Side-chain substitutions in a nanobody against a YdhG-like protein

The target was a bacterial YdhG-like domain-containing protein.

Target sequence: MKESAYKEVQVFIEKLGNTDSVKHQIIEASRRLVFENYPNAAERMMYGGILFSLEEDFGGVFAYKNHVSFEFSIGYQFNDPEKLLEGNGKYRRHVKIRCLDEVKTKKLDFFVKQAQMDDQ

Starting nanobody, numbered sequentially along the chain: EVKLVESGGGLVQPGGSLRLSCAASGFTYPVDYDGWYRQTPGKQRDLVADILSGGRTIYGDSVKGRFTISRDNTKNTVYLQMNSLKPEDTAVYYCAREVRIGEVYYTYWGQGTQVTVSS

Structure prediction before any mutation:
Amino acid sequence: MKESAYKEVQVFIEKLGNTDSVKHQIIEASRRLVFENYPNAAERMMYGGILFSLEEDFGGVFAYKNHVSFEFSIGYQFNDPEKLLEGNGKYRRHVKIRCLDEVKTKKLDFFVKQAQMDDQ
Amino acid sequence: EVKLVESGGGLVQPGGSLRLSCAASGFTYPVDYDGWYRQTPGKQRDLVADILSGGRTIYGDSVKGRFTISRDNTKNTVYLQMNSLKPEDTAVYYCAREVRIGEVYYTYWGQGTQVTVSS
Repeated sequence: MKESAYKEVQVFIEKLGNTDSVKHQIIEASRRLVFENYPNAAERMMYGGILFSLEEDFGGVFAYKNHVSFEFSIGYQFNDPEKLLEGNGKYRRHVKIRCLDEVKTKKLDFFVKQAQMDDQ
Repeated sequence: EVKLVESGGGLVQPGGSLRLSCAASGFTYPVDYDGWYRQTPGKQRDLVADILSGGRTIYGDSVKGRFTISRDNTKNTVYLQMNSLKPEDTAVYYCAREVRIGEVYYTYWGQGTQVTVSS
């Protein structure tokens, strides 16, 4: 995965790589999906995780004790036929990812592609 | 300590305008939405407007075209511009912020500010 142009994000990624290899792999795979779909996205550290933005924040990836969560600002609108999204918030939804294989089996790319939808 | 403080309420003539402000402080969690809700005695709080963390806005049907929600991230403040006010807009207006803490979503409310539209 390409190094972050943002020093605080790169420091976080390097530290995680030294302390928790599984979460590091999940976060790097998540970042890859974001930038493959949105090459002009920015990233920054906030709330202990990485927030992704274009004009405004659209999601973020957060390392928790037992999983990584990828959160989506407009997740309530997503097409989710397998009911993989979690969260009881009014708008925000997330996917919990416990191992690298779940990046695919929980369809993270499918949801990342929806992160910048119009409200039609 | 997290805090939401409303200001800008008051008495206004029909057809007039008011601008409500909600200053947020102490929040260290991802935001789901900021919003304005209103309540009259004996009724539930009704959605007036939400602004999502990504900037999308959602309005209650009775205020579309008359009210505008906006956010100034540098001041950590959310605004409600209320134009063409009607007596039916008379209510206590509350600002709200929903955040995610761990795996749970929590809604925080301000104290409310009275808006009275009367001739």

All structures and effects on binding described here were computed, not measured.

The first trial was D50Q+E103R. The binder's Asp50, in CDR2, formed a salt bridge with target Lys90 and a hydrogen bond with Tyr91, while its Glu103, in CDR3, paired with target Lys96. The variant was predicted to bind far less tightly than the starting design, which remained the template for further substitutions. No reliable pose emerged. Removing two acidic partners of lysines probably hurt, though their effects could not be separated.

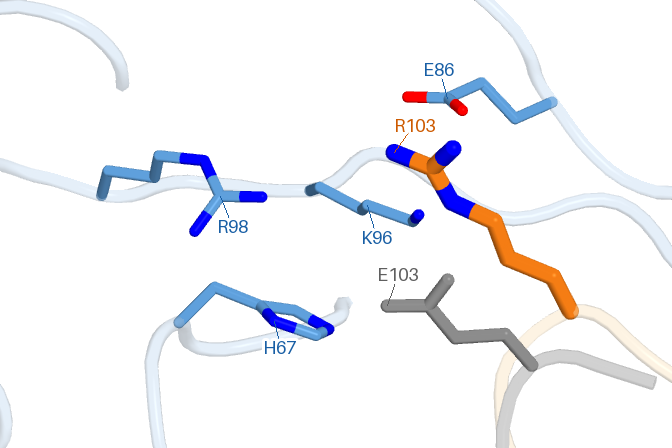
E103R overlaid on the template's pose, with the old side chain gray, the new one orange, and target His67, Glu86, Lys96 and Arg98 blue. Here and below, any dashes link polar atoms that lie close in one sampled model; some don't hold up in repeat predictions, and the text doesn't count them.

Trial 2, Y33P, replaced a CDR1 tyrosine that rested against target Lys90 and Tyr91. The modelled complex seemed about as tightly bound, and the template was kept. Pro33 touched only Tyr91, but new hydrogen bonds from the CDR1 backbone to target Arg92 may have compensated.

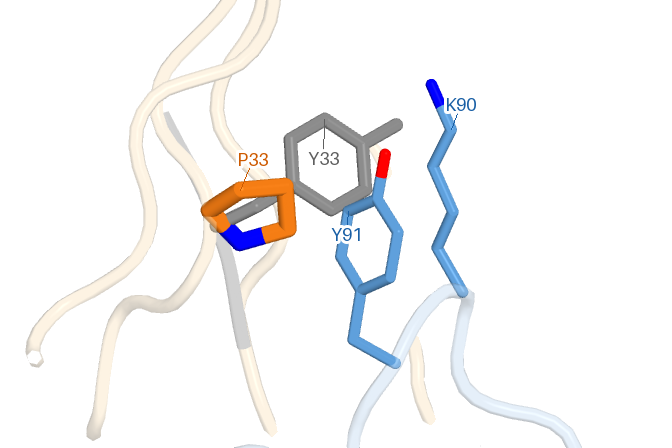
Y33P beside target Lys90 and Tyr91.

Trial 3 was R56T+E103L. The binder's Arg56, in CDR2, hydrogen-bonded to target Gln77 and formed a salt bridge with Asp119, and its Glu103 paired with target Lys96. The predicted complex appeared less stable than the template, so neither substitution was retained. Thr56 only grazed target Ile74, and Leu103 scarcely reached Lys96, suggesting that little replaced the lost charge pairs.

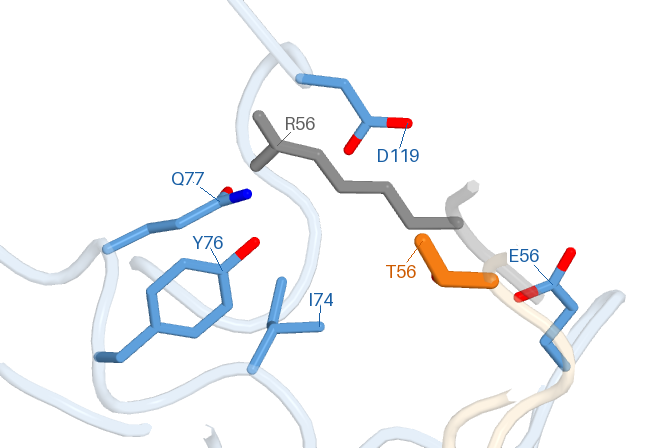
R56T near target Ile74, Gln77 and Asp119.

Trial 4, Y105T+Y106E, altered two CDR3 tyrosines. Tyr105 lay against target Gly87, Asn88, Gly89 and Arg92, whereas Tyr106 had no lasting contact. The variant was predicted to bind more tightly and became the template. Thr105 touched only Gly89 and Glu106 had no steady partner, but target Arg92 now met binder Arg100 and hydrogen-bonded to the backbone of binder Gly102. A smaller residue at 105 may have let the loop settle around Arg92, although either substitution could have contributed.

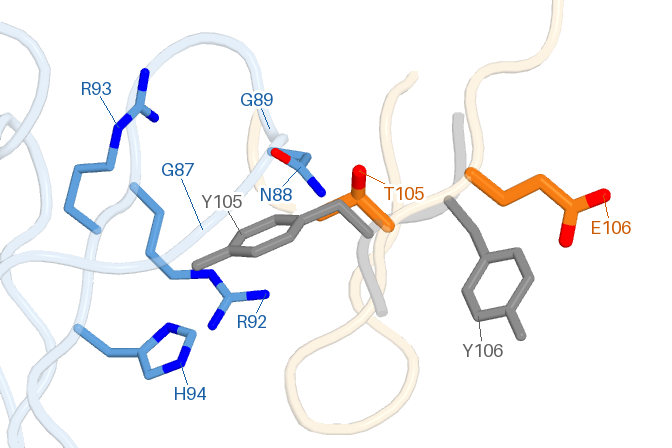
Y105T+Y106E with target Gly87, Asn88, Gly89 and Arg92.

Trial 5 was L52Y+E103W. The binder's Leu52, in CDR2, leaned on target Tyr91. In this template its Glu103 touched target Tyr64 and His94, hydrogen-bonded to His67 and Ser69, and paired with Lys96. The modelled complex seemed far more loosely bound, and the pair was dropped. The binder could not be placed with confidence; either aromatic ring may have been too bulky for its site.

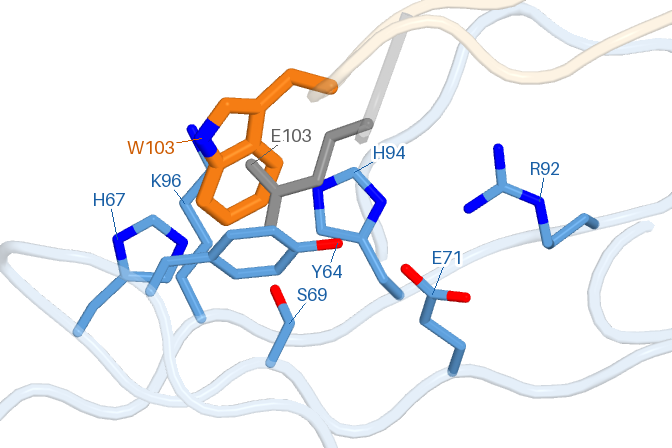
E103W overlaid on the template's pose, among target Tyr64, His67, Ser69, His94 and Lys96.

In trial 6, Y33L+T105F, the outgoing Tyr33 touched target Lys90 and Tyr91, and the outgoing Thr105 touched target Gly89. The predicted complex appeared about as stable as the template, which stayed. Leu33 kept the Tyr91 contact, and Phe105 spread across target Asn88, Gly89 and Arg92. However, Arg92 lost its packing with binder Arg100 and its bond to binder Gly102, so gains and losses may have cancelled.

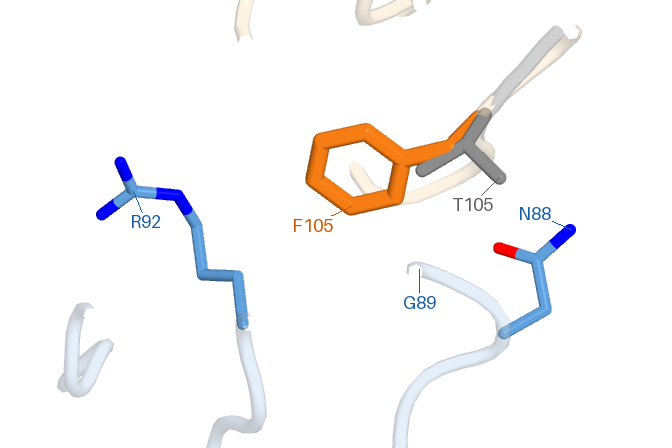
T105F beside target Asn88, Gly89 and Arg92.

Trial 7 was L52Y+R100E. Binder Leu52 contacted target Tyr91, while Arg100, in CDR3, formed a salt bridge with target Glu71 and lay against the similarly charged Arg92. The variant was predicted to bind far less tightly and was discarded. It had no dependable pose. Glutamate at 100 might have suited Arg92 but probably repelled Glu71, and the tyrosine could also have been responsible.

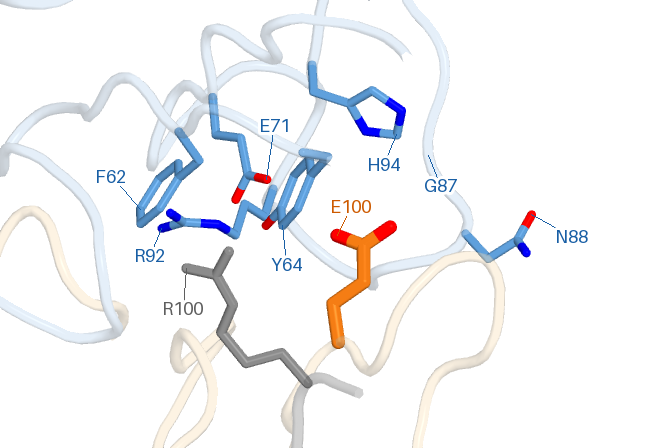
R100E near target Phe62, Tyr64, Glu71 and Arg92.

Trial 8, E103P, removed the binder glutamate that engaged target Tyr64, His67, Ser69, His94 and Lys96. The modelled complex seemed far more loosely bound, so Glu103 stayed. Pro103 made no persistent contact, and target Arg92 lost its links to binder Asp32 and Gly102. Proline has no polar side chain and restricts the backbone, so it probably both emptied this polar site and distorted the loop.

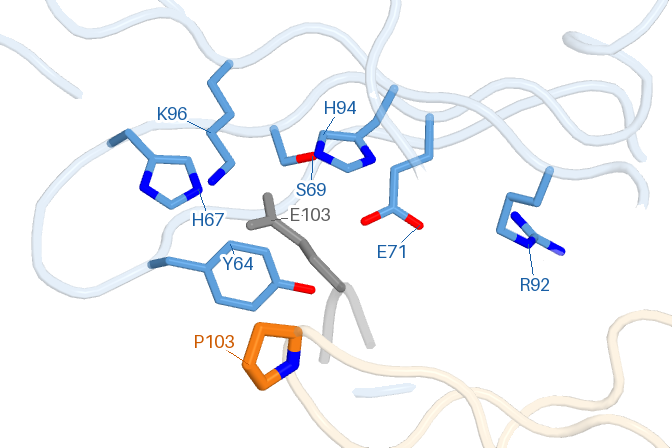
E103P among target Tyr64, His67, Ser69, His94 and Lys96.

Trial 9 was D32R+L52Y. The binder's Asp32, in CDR1, formed a salt bridge with target Arg92, and its Leu52 touched target Tyr91. The predicted complex appeared far less stable, leaving the template unchanged. No convincing pose was found. Arg32 would plausibly repel Arg92, but L52Y was again present and its share remained unknown.

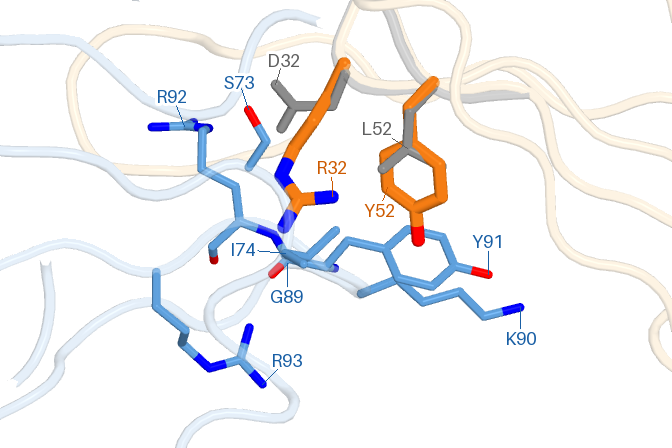
D32R+L52Y overlaid on the template's pose, near target Ile74, Lys90, Tyr91 and Arg92.

Trial 10 was Y33W+R56Y. Binder Tyr33 lay against target Lys90 and Tyr91, while binder Arg56 now paired with target Glu56 and touched Ile74. The variant was predicted to bind about as tightly as the template and was not adopted. Trp33 kept both contacts, and Tyr56 still met Ile74. The salt bridge from position 56 therefore looked dispensable, at least alongside Trp33.

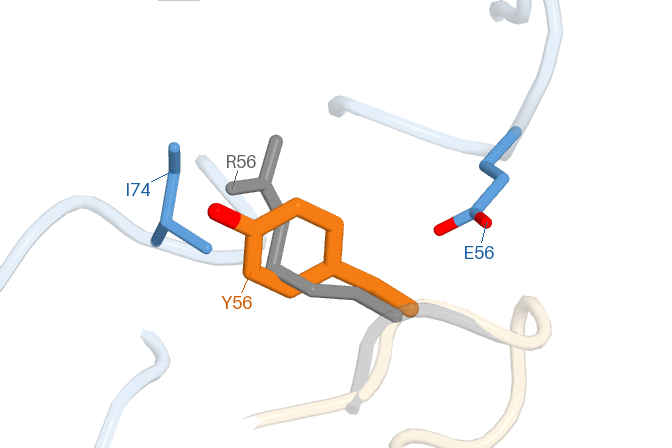
R56Y beside target Glu56 and Ile74.

Trial 11 applied Y33L alone to the tyrosine touching target Lys90 and Tyr91. The modelled complex seemed more tightly bound, and this variant became the template. Leu33 contacted only Tyr91, but binder Tyr37 and Glu98 closed against Lys90, and the backbone of binder Val104 bonded to target Arg92. The gain may have come from these neighbours. Comparison with trial 6 suggested that T105F had masked the benefit.

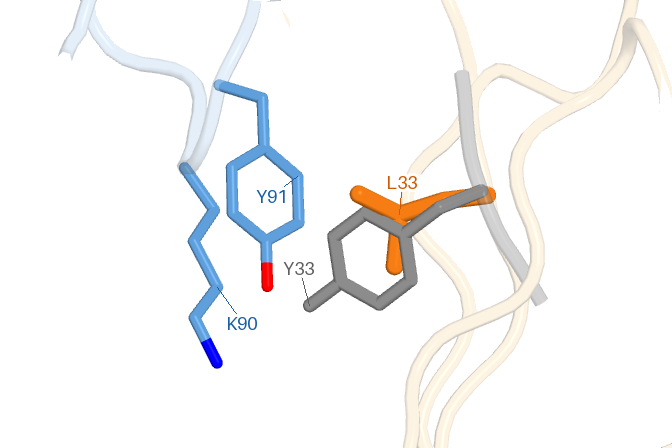
Y33L beside target Lys90 and Tyr91.

Trial 12 was D50Y+R100N. Binder Asp50 held target Lys90 and Tyr91, while binder Arg100 paired with target Glu71 and touched Tyr47 and Arg92. The predicted complex appeared far less stable, and both substitutions were dropped. The pose was too uncertain to interpret, but neither neutral replacement could have preserved a salt bridge, a likely source of the loss.

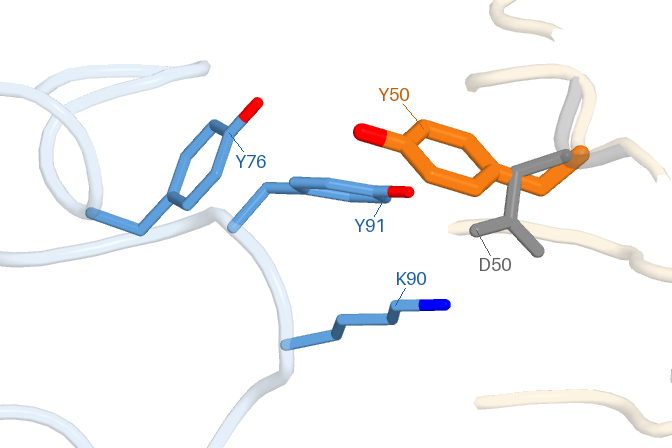
D50Y overlaid on the template's pose, near target Tyr76, Lys90 and Tyr91.

Trial 13 was L33F+V104E. Binder Leu33 touched target Tyr91, and Val104, in CDR3, bonded through its backbone to target Arg92. The variant was predicted to bind more tightly and became the template. Phe33 reached both Tyr91 and target Lys90, which lost its packing with binder Tyr37 and Glu98. Glu104 kept the backbone bond, and binder Glu103 gained packing against target His67. The ring's reach or the negative charge near Arg92 may have helped, but neither was tested alone.

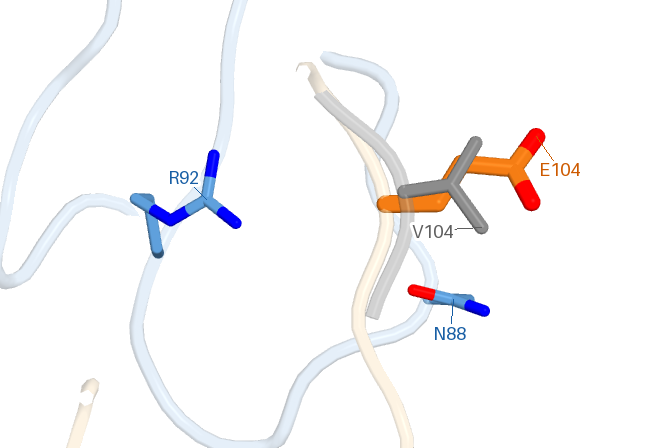
V104E near target Asn88 and Arg92.

Trial 14, P30L, replaced a CDR1 proline resting on target Tyr47. The modelled complex seemed more loosely bound, so proline was retained. Leu30 also touched Tyr47, and the contacts did not explain the difference. Proline's rigidity may have helped shape the loop.

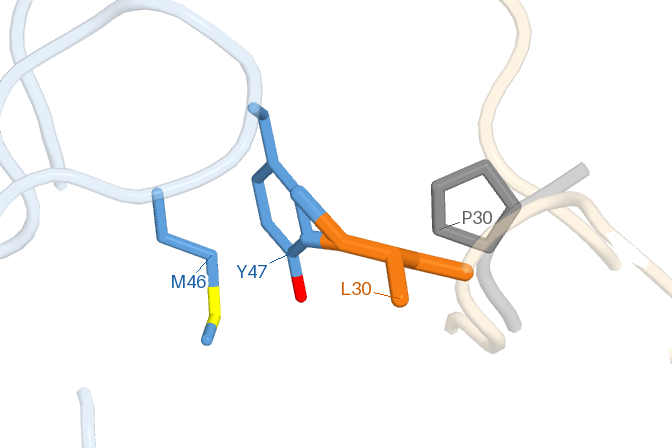
P30L beside target Met46 and Tyr47.

Trial 15 was T105L. By now binder Thr105 touched target Gly89 and hydrogen-bonded to Asn88 through both side chain and backbone. The predicted complex appeared less stable than the template, which was kept. Leu105 lost the side-chain bond, and although binder Glu104 gained one to Asn88, binder Gly102 let go of target Arg92. A larger side chain without a hydroxyl probably shifted the loop.

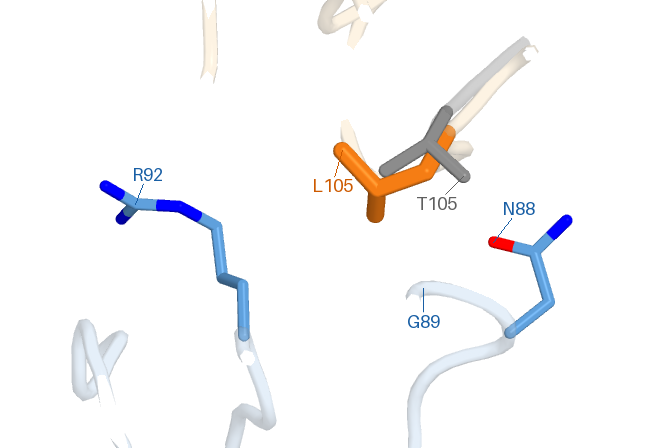
T105L beside target Asn88, Gly89 and Arg92.

Trial 16 was D32W+E98L. Binder Asp32 paired with target Arg92, while Glu98, in CDR3, touched target Gly89 and hydrogen-bonded to the backbone of Lys90. The variant was predicted to bind far less tightly and was set aside. It gave no trustworthy pose, plausibly because hydrophobic side chains could not stand in for the carboxylates at one or both sites.

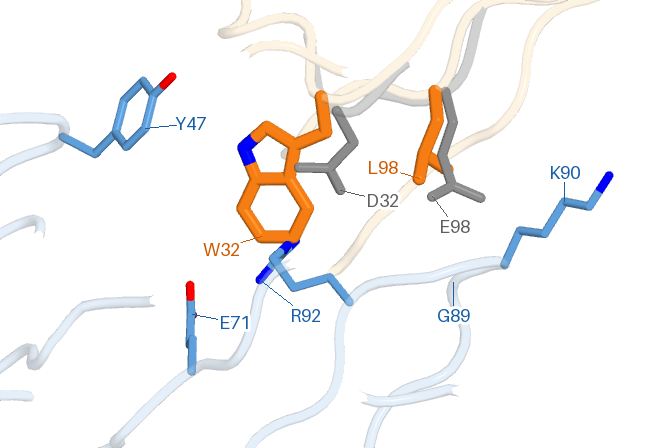
D32W+E98L overlaid on the template's pose, near target Gly89, Lys90 and Arg92.

The best design came from trial 13. It carried Y33F+V104E+Y105T+Y106E relative to the start and was predicted to bind far more tightly, with a confidently modelled interface.

Final sequence: EVKLVESGGGLVQPGGSLRLSCAASGFTYPVDFDGWYRQTPGKQRDLVADILSGGRTIYGDSVKGRFTISRDNTKNTVYLQMNSLKPEDTAVYYCAREVRIGEETETYWGQGTQVTVSS

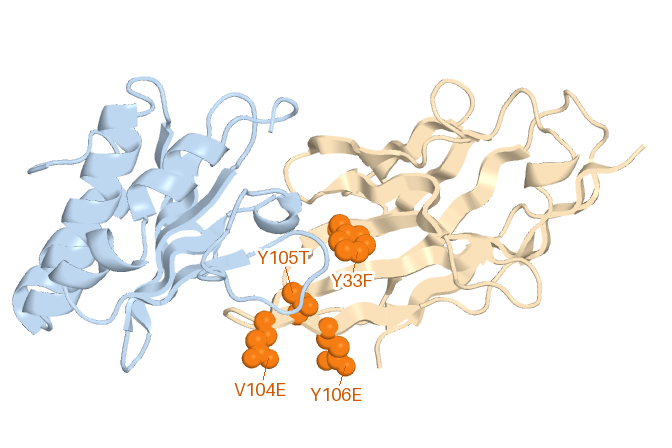
The whole final complex, with the target pale blue, the binder pale orange and side chains that differ from the start as orange spheres.

Overall, the predictions favored a binder that surrounded the target loop from Asn88 to Arg92 with acidic and hydrogen-bonding groups. Binder Asp50, Glu98 and framework Tyr37 held target Lys90, while binder Asp32 and the CDR3 backbone held target Arg92. Nearby, binder Arg100 paired with target Glu71, and binder Glu103 hydrogen-bonded to target His67, Ser69 and His94. Every variant replacing one of these charged binder residues had weaker predicted binding, although only Glu103 was changed alone.

Target Tyr91 was covered by the binder's hydrophobic Phe33, Leu52 and Ile58. Position 33 tolerated several shapes, with leucine, or phenylalanine together with Glu104, faring best. The predictions also favored proline at binder position 30 and a small, polar threonine at 105. They argued against proline at 103, bulky residues at 105, removal of the interface carboxylates and, less certainly because it never appeared alone, tyrosine at 52.